# Exploring a nanobody interface with NADH-quinone oxidoreductase subunit C

Our target is NADH-quinone oxidoreductase subunit C from Bacillales: MEEHVQLTPLERYVTRIGEKFGESAIENAYINELAKHVPTLVIQKEQWKEVARFLKEDESLHFEYLSNLHGIDYEDRMEMYYHFYSYKHRQNLAVKIVLPRENPSVCSVAEIWGGADWSERETYDLLGIHFAGHPNLTRIMLPDDWVGYPLRKDYVEYDEEV

Our starting nanobody is: QVQLVESGGGSVQAGGSLRLSCAASGVDGSLDPYGWFRQAPGKQREFVAAIFSETDSTYYADSVKGRFTITRDNAKNTMYLQMDSLKPEDTAVYYCNAKLHPTRTTSYDYWGQGTQVTVSS

This is the structural model for those sequences.
Amino acid sequence: MEEHVQLTPLERYVTRIGEKFGESAIENAYINELAKHVPTLVIQKEQWKEVARFLKEDESLHFEYLSNLHGIDYEDRMEMYYHFYSYKHRQNLAVKIVLPRENPSVCSVAEIWGGADWSERETYDLLGIHFAGHPNLTRIMLPDDWVGYPLRKDYVEYDEEV
Amino acid sequence: QVQLVESGGGSVQAGGSLRLSCAASGVDGSLDPYGWFRQAPGKQREFVAAIFSETDSTYYADSVKGRFTITRDNAKNTMYLQMDSLKPEDTAVYYCNAKLHPTRTTSYDYWGQGTQVTVSS
């Protein structure tokens, strides 16, 4: 009996997304060996919402669970990080979206995964990344009149002078 | 009415440790998130740490990261701030803060009275 050469999970994701959205939707693809070898895709921010919808709805992908969502400030850019799991296929996937530091904005996925609603507000509140289309993008932790975003690398704490 | 009461403040030598507690009372629902803020003399109130139980996330200001740990005991409705490797610049009044979100669009904001932390050289 001859065995088929099987694509790795990463190769399958790249192929399936590329077929639907074209190769330009994927800016980079790699195995993150420092994060338990999770397959990682860097997705073009302008296509993210439609790619995200496809990640959940496509039967061969079927990522029904968003297990982690956070923002990262790298000083020269910001990034969004998402980690997904498919119980149907027993597979994981990380997605990164690269954002400019000036006016960082990305489409909300809260309408696709309800668990993103609160996590996007946490990220907005503390880092100042905007989520376009979020149903209620307001601060959760910091008071409404708080100036700035305390997790940013360029955040400045003000002194009260006598 | 909801009340937050801080405890565990005091005086300690540099390099020492303190554990602050924030006990919540007067609420049937869960408070989330909880945060610690501090204010040193002549300075604006600053963010120290937050714990978001709904998302299982913790956040720390750069000035305390690696030295402070925020935790929550849901059974006691109490949040803690473990402060290790304390420095004189950590001297401040520490305030507990918590939110009650009855809906996704409505929130109530609660503050404790503050507890003094003093770190000597």

The site combines helical target residues, including W118, E122 and L126, with loops running from N136 to E160. The nanobody meets it with all three CDRs and part of its framework. Numbering is sequential along each chain, with no antibody scheme.

However believable they look, all structures and binding effects here are computed, not measured. We compare each mutant with the parent sequence, meaning the best design so far. Substitutions always belong to the nanobody.

## 1. Y34K/Y59T

This mutant is predicted to weaken binding. In CDR2, Y59 hydrogen-bonds to target E122 and rests against L126 and L151. Threonine keeps the hydrophobic contacts but loses the bond, probably for lack of reach. In CDR1, position 34 only grazes the target either way, while P33 loses its packing. The parent sequence stays.

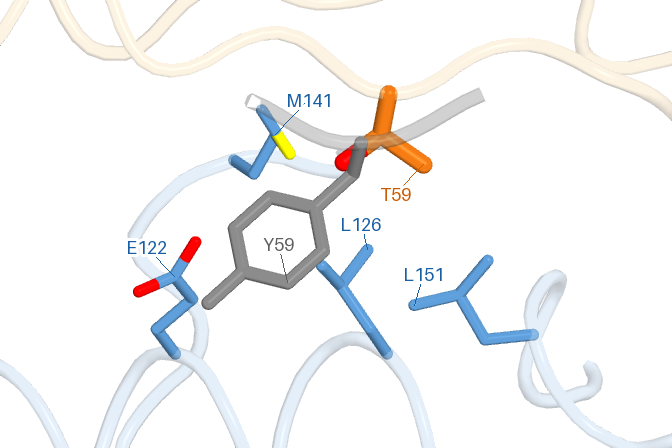
Y59T near target E122, L126, M141 and L151, with the old side chain gray, the new one orange and target residues blue. In every panel, a dashed line is a polar contact in that particular model; the description keeps to bonds found in a majority of the models.

## 2. K99M/H101V

By the score, K99M/H101V is far inferior, and no reliable binding arrangement emerges. In the parent's CDR3, K99 hydrogen-bonds to the backbone of target M141, and H101 lies against W118. Methionine lacks lysine's amine and valine has no ring, so either loss could matter.

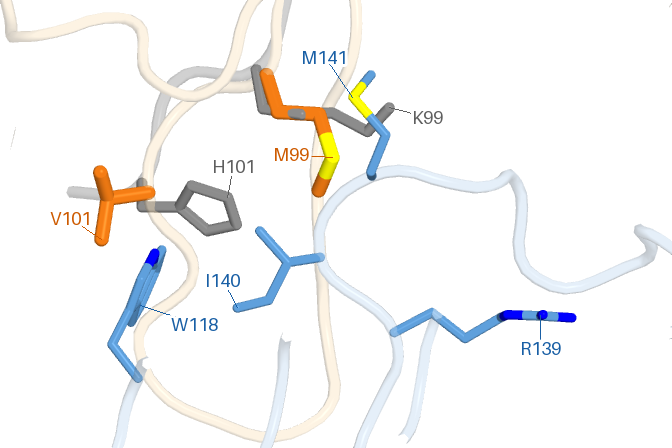
K99M/H101V laid onto the parent's pose, with target W118, R139, I140 and M141.

## 3. Y34M/S107K

Here the pair is predicted to strengthen binding. S107 in CDR3 has no steady contact, whereas lysine forms a salt bridge with target D144 and a hydrogen bond to the R139 backbone. Position 34 still just brushes M141. The long, positive side chain is the likelier explanation, though we never see it alone. Both substitutions enter the parent sequence.

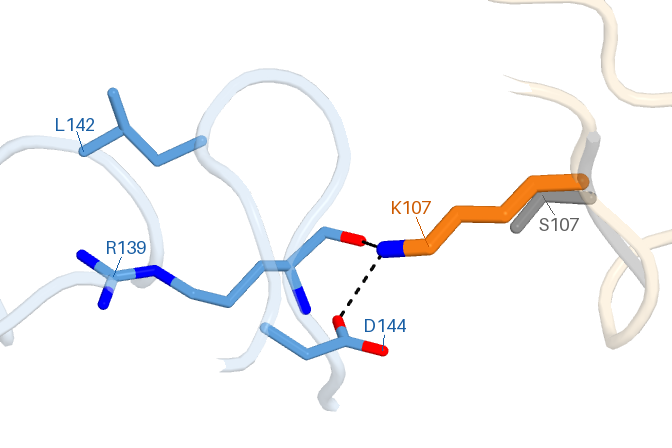
S107K with target R139, L142 and D144.

## 4. P33L/Y59N

We get a far inferior score for P33L/Y59N, without a dependable pose. The parent's P33 sits against target I140 and M141, and leucine would trade its rigid ring for flexible bulk. Asparagine is polar, but probably too short to bridge E122, L126 and L151 as Y59 does.

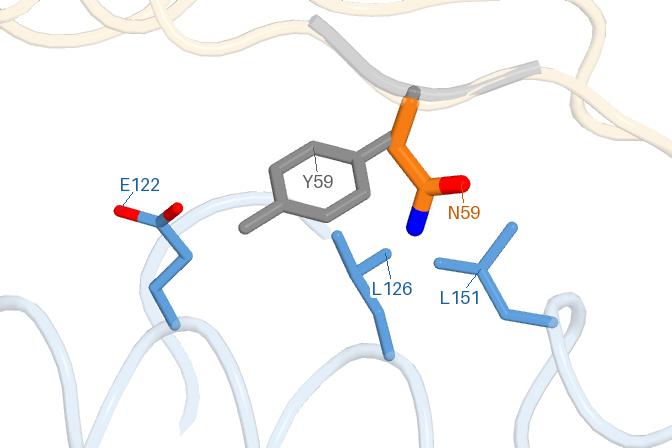
Y59N laid onto the parent's pose, with target E122, L126 and L151.

## 5. E54R/R104P

This combination is superior by the score. Position 54 in CDR2 keeps its contact with target W118, and T55 gains one. In CDR3, proline gives up R104's salt bridge to target D117 and backbone bond to R121, retaining the backbone bond to N136.

Why might that pay? Arginine at 54 may suit the aromatic, acidic neighborhood better than glutamate, and proline may stiffen its loop. We cannot separate the two, and carry both forward.

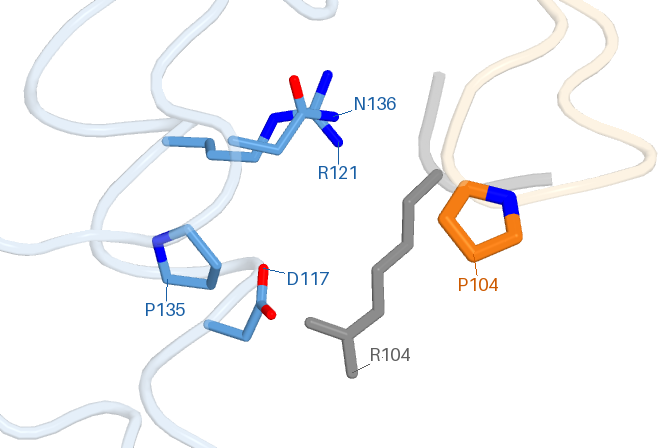
R104P with target D117, R121, P135 and N136.

## 6. F52R/P104L

F52R/P104L is predicted to weaken binding greatly, and its placement is uncertain. The parent's F52, in CDR2, nestles among target E122, L126, I140 and M141. Arginine would put a charge into this mostly hydrophobic patch, while leucine at 104 might loosen the loop that bonds to N136.

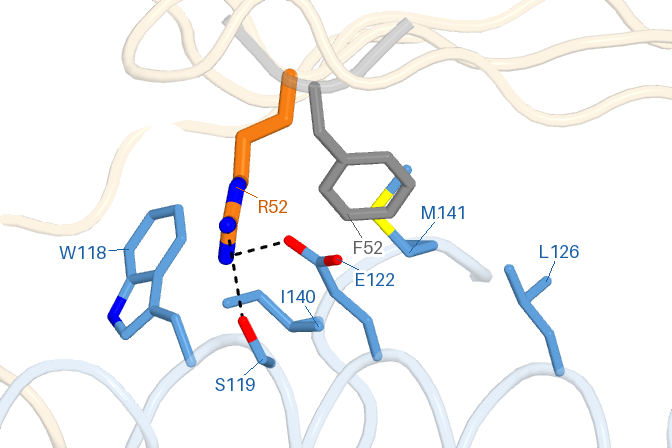
F52R with target W118, S119, E122, L126, I140 and M141.

## 7. G35S/K99D

The score puts this mutant far below the parent, with no trustworthy pose. Aspartate is short and negative, so it probably cannot replace K99's packing on target I140 and M141 or its bond to the M141 backbone. Serine also adds bulk where G35 skims M141.

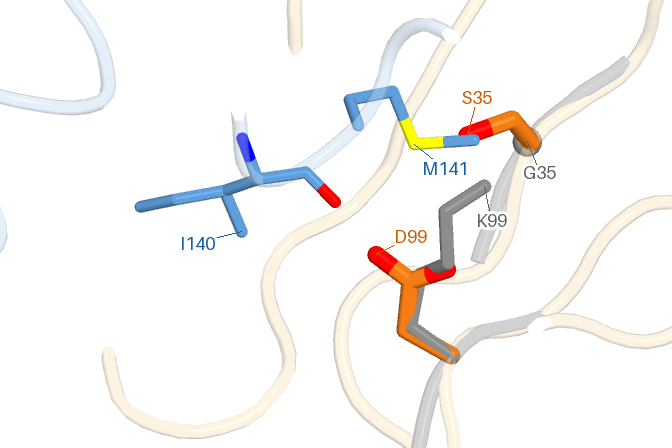
G35S/K99D laid onto the parent's pose, with target I140 and M141.

## 8. R54I/Y59M

These substitutions are predicted to weaken binding sharply. Isoleucine still touches target W118, and methionine still touches E122, L126 and L151, but Y59's hydrogen bond to E122 is gone. Hydrophobic contact alone seems insufficient, although losing the charge at 54 may contribute too.

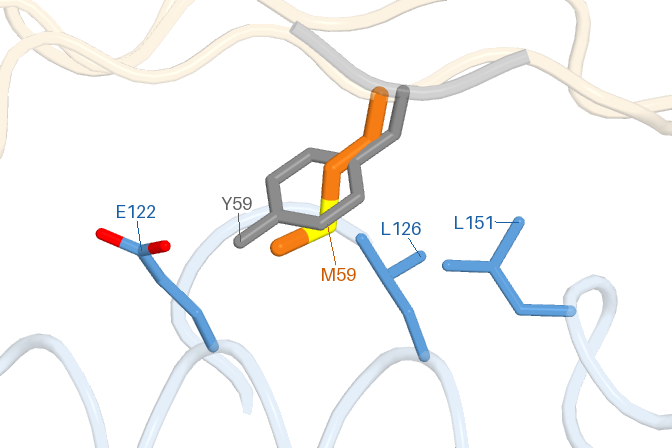
Y59M with target E122, L126 and L151.

## 9. P33L/P104Y

Replacing both prolines gives a far inferior score and no convincing complex. In the parent, P33 contacts target I140 and M141, and the P104 backbone bonds to N136. Larger, less constrained residues could disturb either loop.

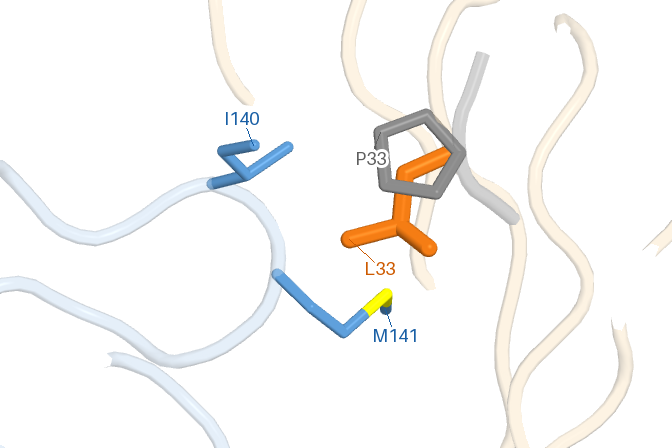
P33L laid onto the parent's pose, with target I140 and M141.

## 10. T55R/Y59L

A large weakening of binding is predicted for T55R/Y59L, whose pose is unresolved. The parent's T55 and Y59 each hydrogen-bond to target E122, and this mutant removes both hydroxyls. Arginine can pair with glutamate, but may be too long for threonine's place beside W118.

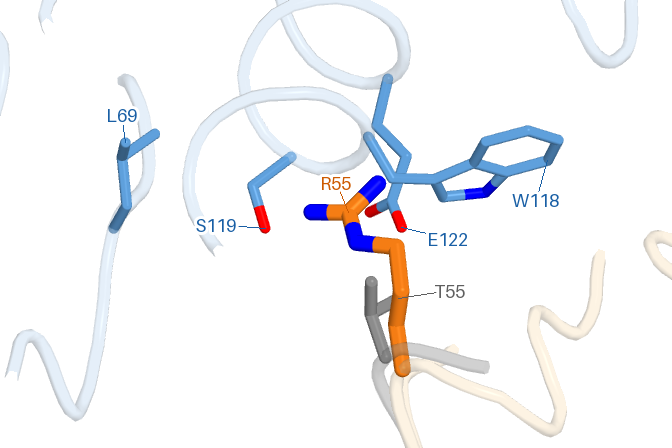
T55R laid onto the parent's pose, with target L69, W118, S119 and E122.

## 11. G35K/T55R

This pair scores as far inferior, again without a reliable pose. Y59 is intact this time, so restoring it does not rescue the design. Crowding is plausible at both sites: lysine replaces glycine near target M141, and arginine replaces threonine against W118 and E122.

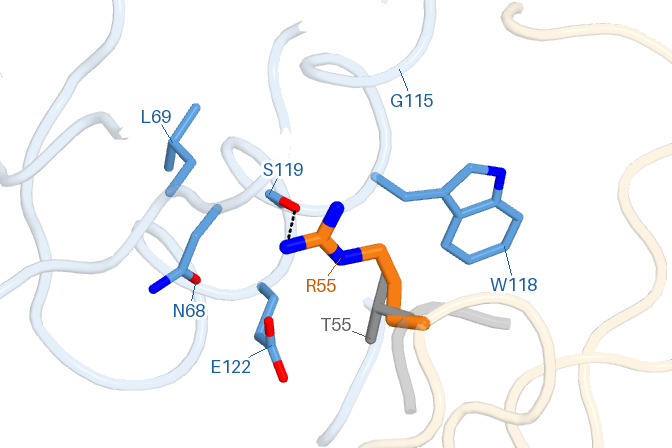
T55R with target N68, L69, G115, W118, S119 and E122.

## 12. P33T/K99R

Binding is predicted to weaken markedly with P33T/K99R. Yet T33 gains a hydrogen bond to the target's I140 backbone, R99 keeps lysine's contacts and adds a bond to the L142 backbone, and nanobody S57 bonds to E122. The contacts do not explain this result, a reminder that extra hydrogen bonds need not improve a design.

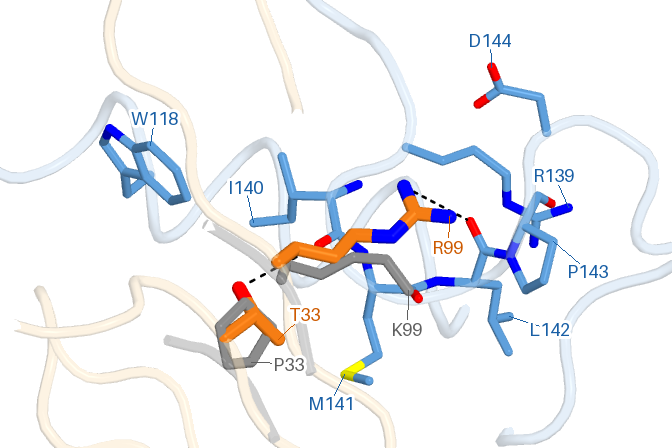
P33T/K99R with target W118 and the stretch from R139 to D144.

## 13. T55V/Y59M

The mutant is far inferior by the score and cannot be placed with confidence. Valine is about threonine's size, so crowding is unlikely at 55. Neither new side chain has a hydroxyl, which suggests that target E122 misses its two hydrogen-bond partners.

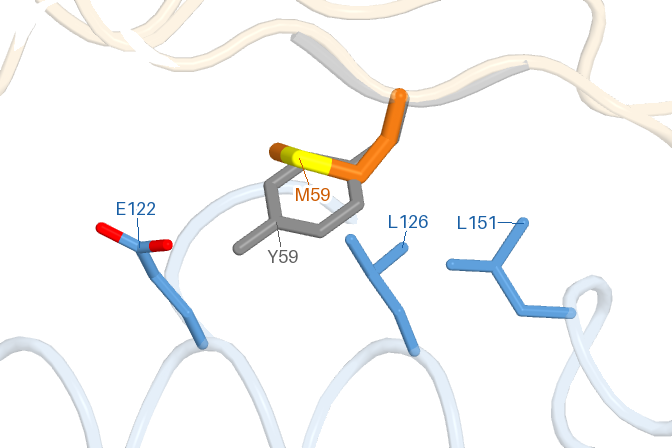
Y59M laid onto the parent's pose, with target E122, L126 and L151.

## 14. G35F/N97Q

Together, these are predicted to weaken binding severely, leaving no credible pose. Target M141 lies lightly against G35 and packs with N97 at the base of CDR3. Both replacements are larger and may take space that the methionine needs.

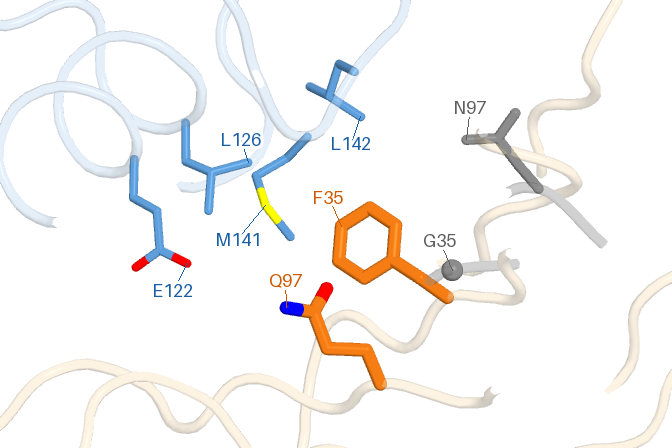
G35F/N97Q with target E122, L126, M141 and L142.

## 15. P33K/S57T

For P33K/S57T the score is far inferior, and the binding arrangement is uncertain. Lysine would bring charge to proline's hydrophobic contact with target I140 and M141. S57 in CDR2 only grazes E122, so threonine looks the milder change, though we cannot acquit it.

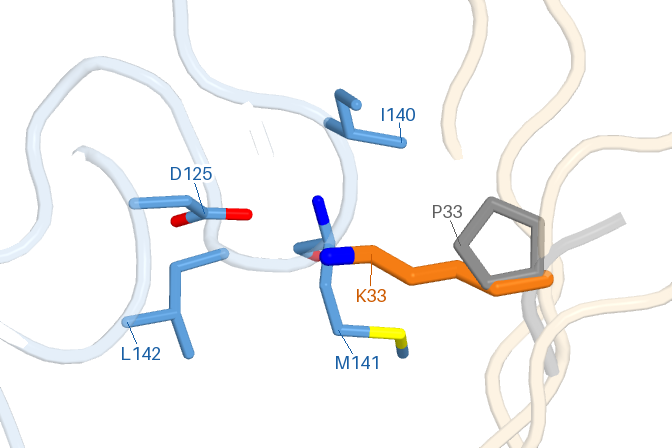
P33K laid onto the parent's pose, with target D125, I140, M141 and L142.

## 16. G29F/H101F

This mutant is predicted to strengthen binding. Like histidine, F101 contacts target W118 and I140, and its less polar ring may suit them better. Nearby, the P104 backbone bonds to R121 and T105 meets N136, while P33 loses its packing. Position 29 in CDR1 has no steady contact before or after, but could influence loop shape. Both substitutions join the parent sequence.

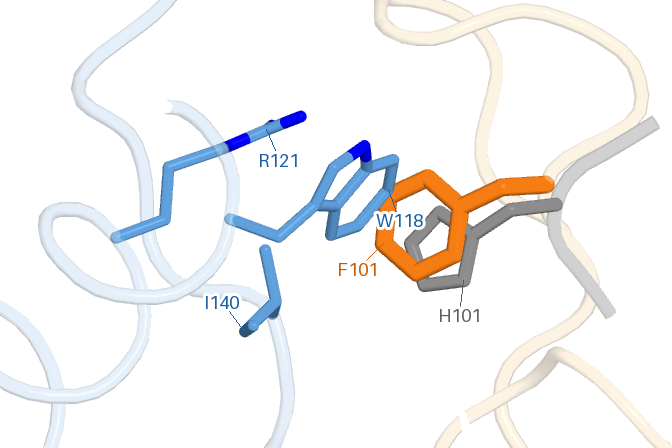
H101F with target W118, R121 and I140.

## 17. F52L/S57A

By the score, F52L/S57A is far inferior. Leucine keeps contact with target E122 and M141 but loses L126 and I140, suggesting that this patch needs phenylalanine's breadth as well as its hydrophobicity. Position 57 still only brushes E122. Elsewhere, F47 leaves L126, T55 leaves W118, and K107 loses its bond to R139.

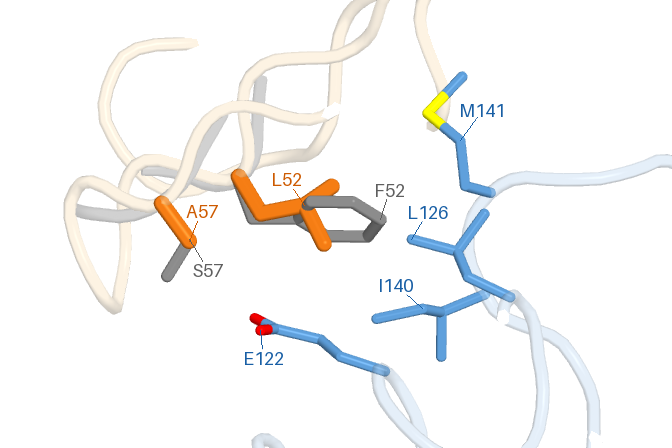
F52L/S57A with target E122, L126, I140 and M141.

## 18. N97E/T105I

We see a large predicted weakening of binding, with no dependable pose. Glutamate would place a longer, charged side chain where N97 meets target M141. Isoleucine would remove a hydroxyl where T105 meets the polar N136. Either could be responsible.

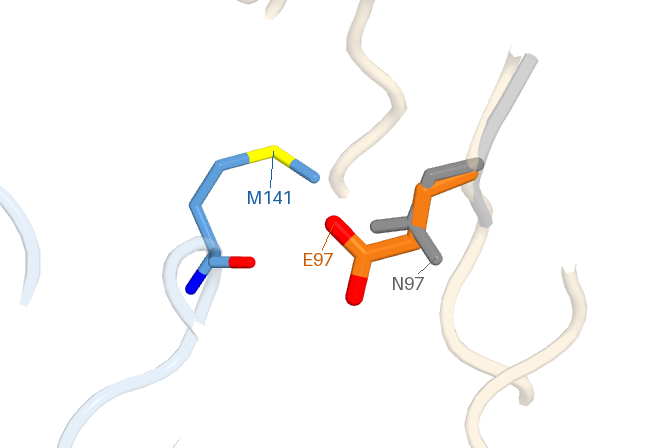
N97E laid onto the parent's pose, with target M141.

## What this target wants

The best design comes from mutant 16 and carries G29F/Y34M/E54R/H101F/R104P/S107K. It is far superior to the start by the score, with a confidently predicted interface.

Its sequence is: QVQLVESGGGSVQAGGSLRLSCAASGVDFSLDPMGWFRQAPGKQREFVAAIFSRTDSTYYADSVKGRFTITRDNAKNTMYLQMDSLKPEDTAVYYCNAKLFPTPTTKYDYWGQGTQVTVSS

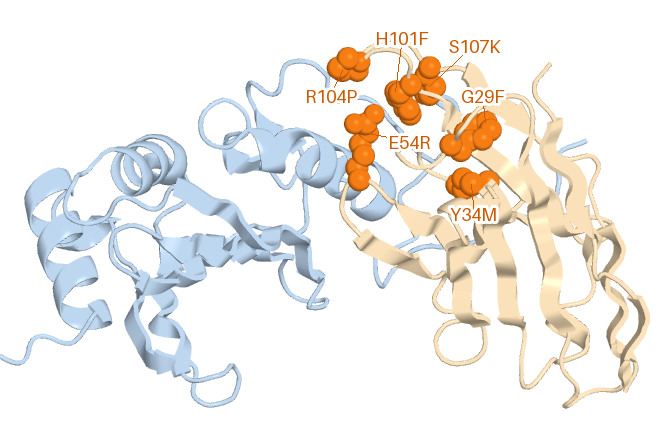
The final complex, target pale blue and nanobody pale orange, with side chains that differ from the start as orange spheres.

Since substitutions come in pairs, preferences at single positions remain inferences. The predictions favor a broad aromatic ring at nanobody position 52, covering target L126, I140 and M141, and another at 101, against W118 and I140. They favor hydroxyls on T55 and Y59 for target E122, lysine at 99 for the M141 backbone, and lysine at 107 for D144 and the R139 backbone. R54 beside W118 and P104 in CDR3 are favored as a pair.

The framework contributes too, although it goes untested: F37 and F47 cover hydrophobic target residues including L142, W146 and P150, while G42 and Q44 make backbone bonds to E160 and Y158.

The predictions discourage added bulk or charge at nanobody positions 35 and 97, beside target M141, and replacing P33, K99 or P104. Most consistently, they argue against stripping E122 of its hydroxyl partners or putting a smaller or charged side chain at 52.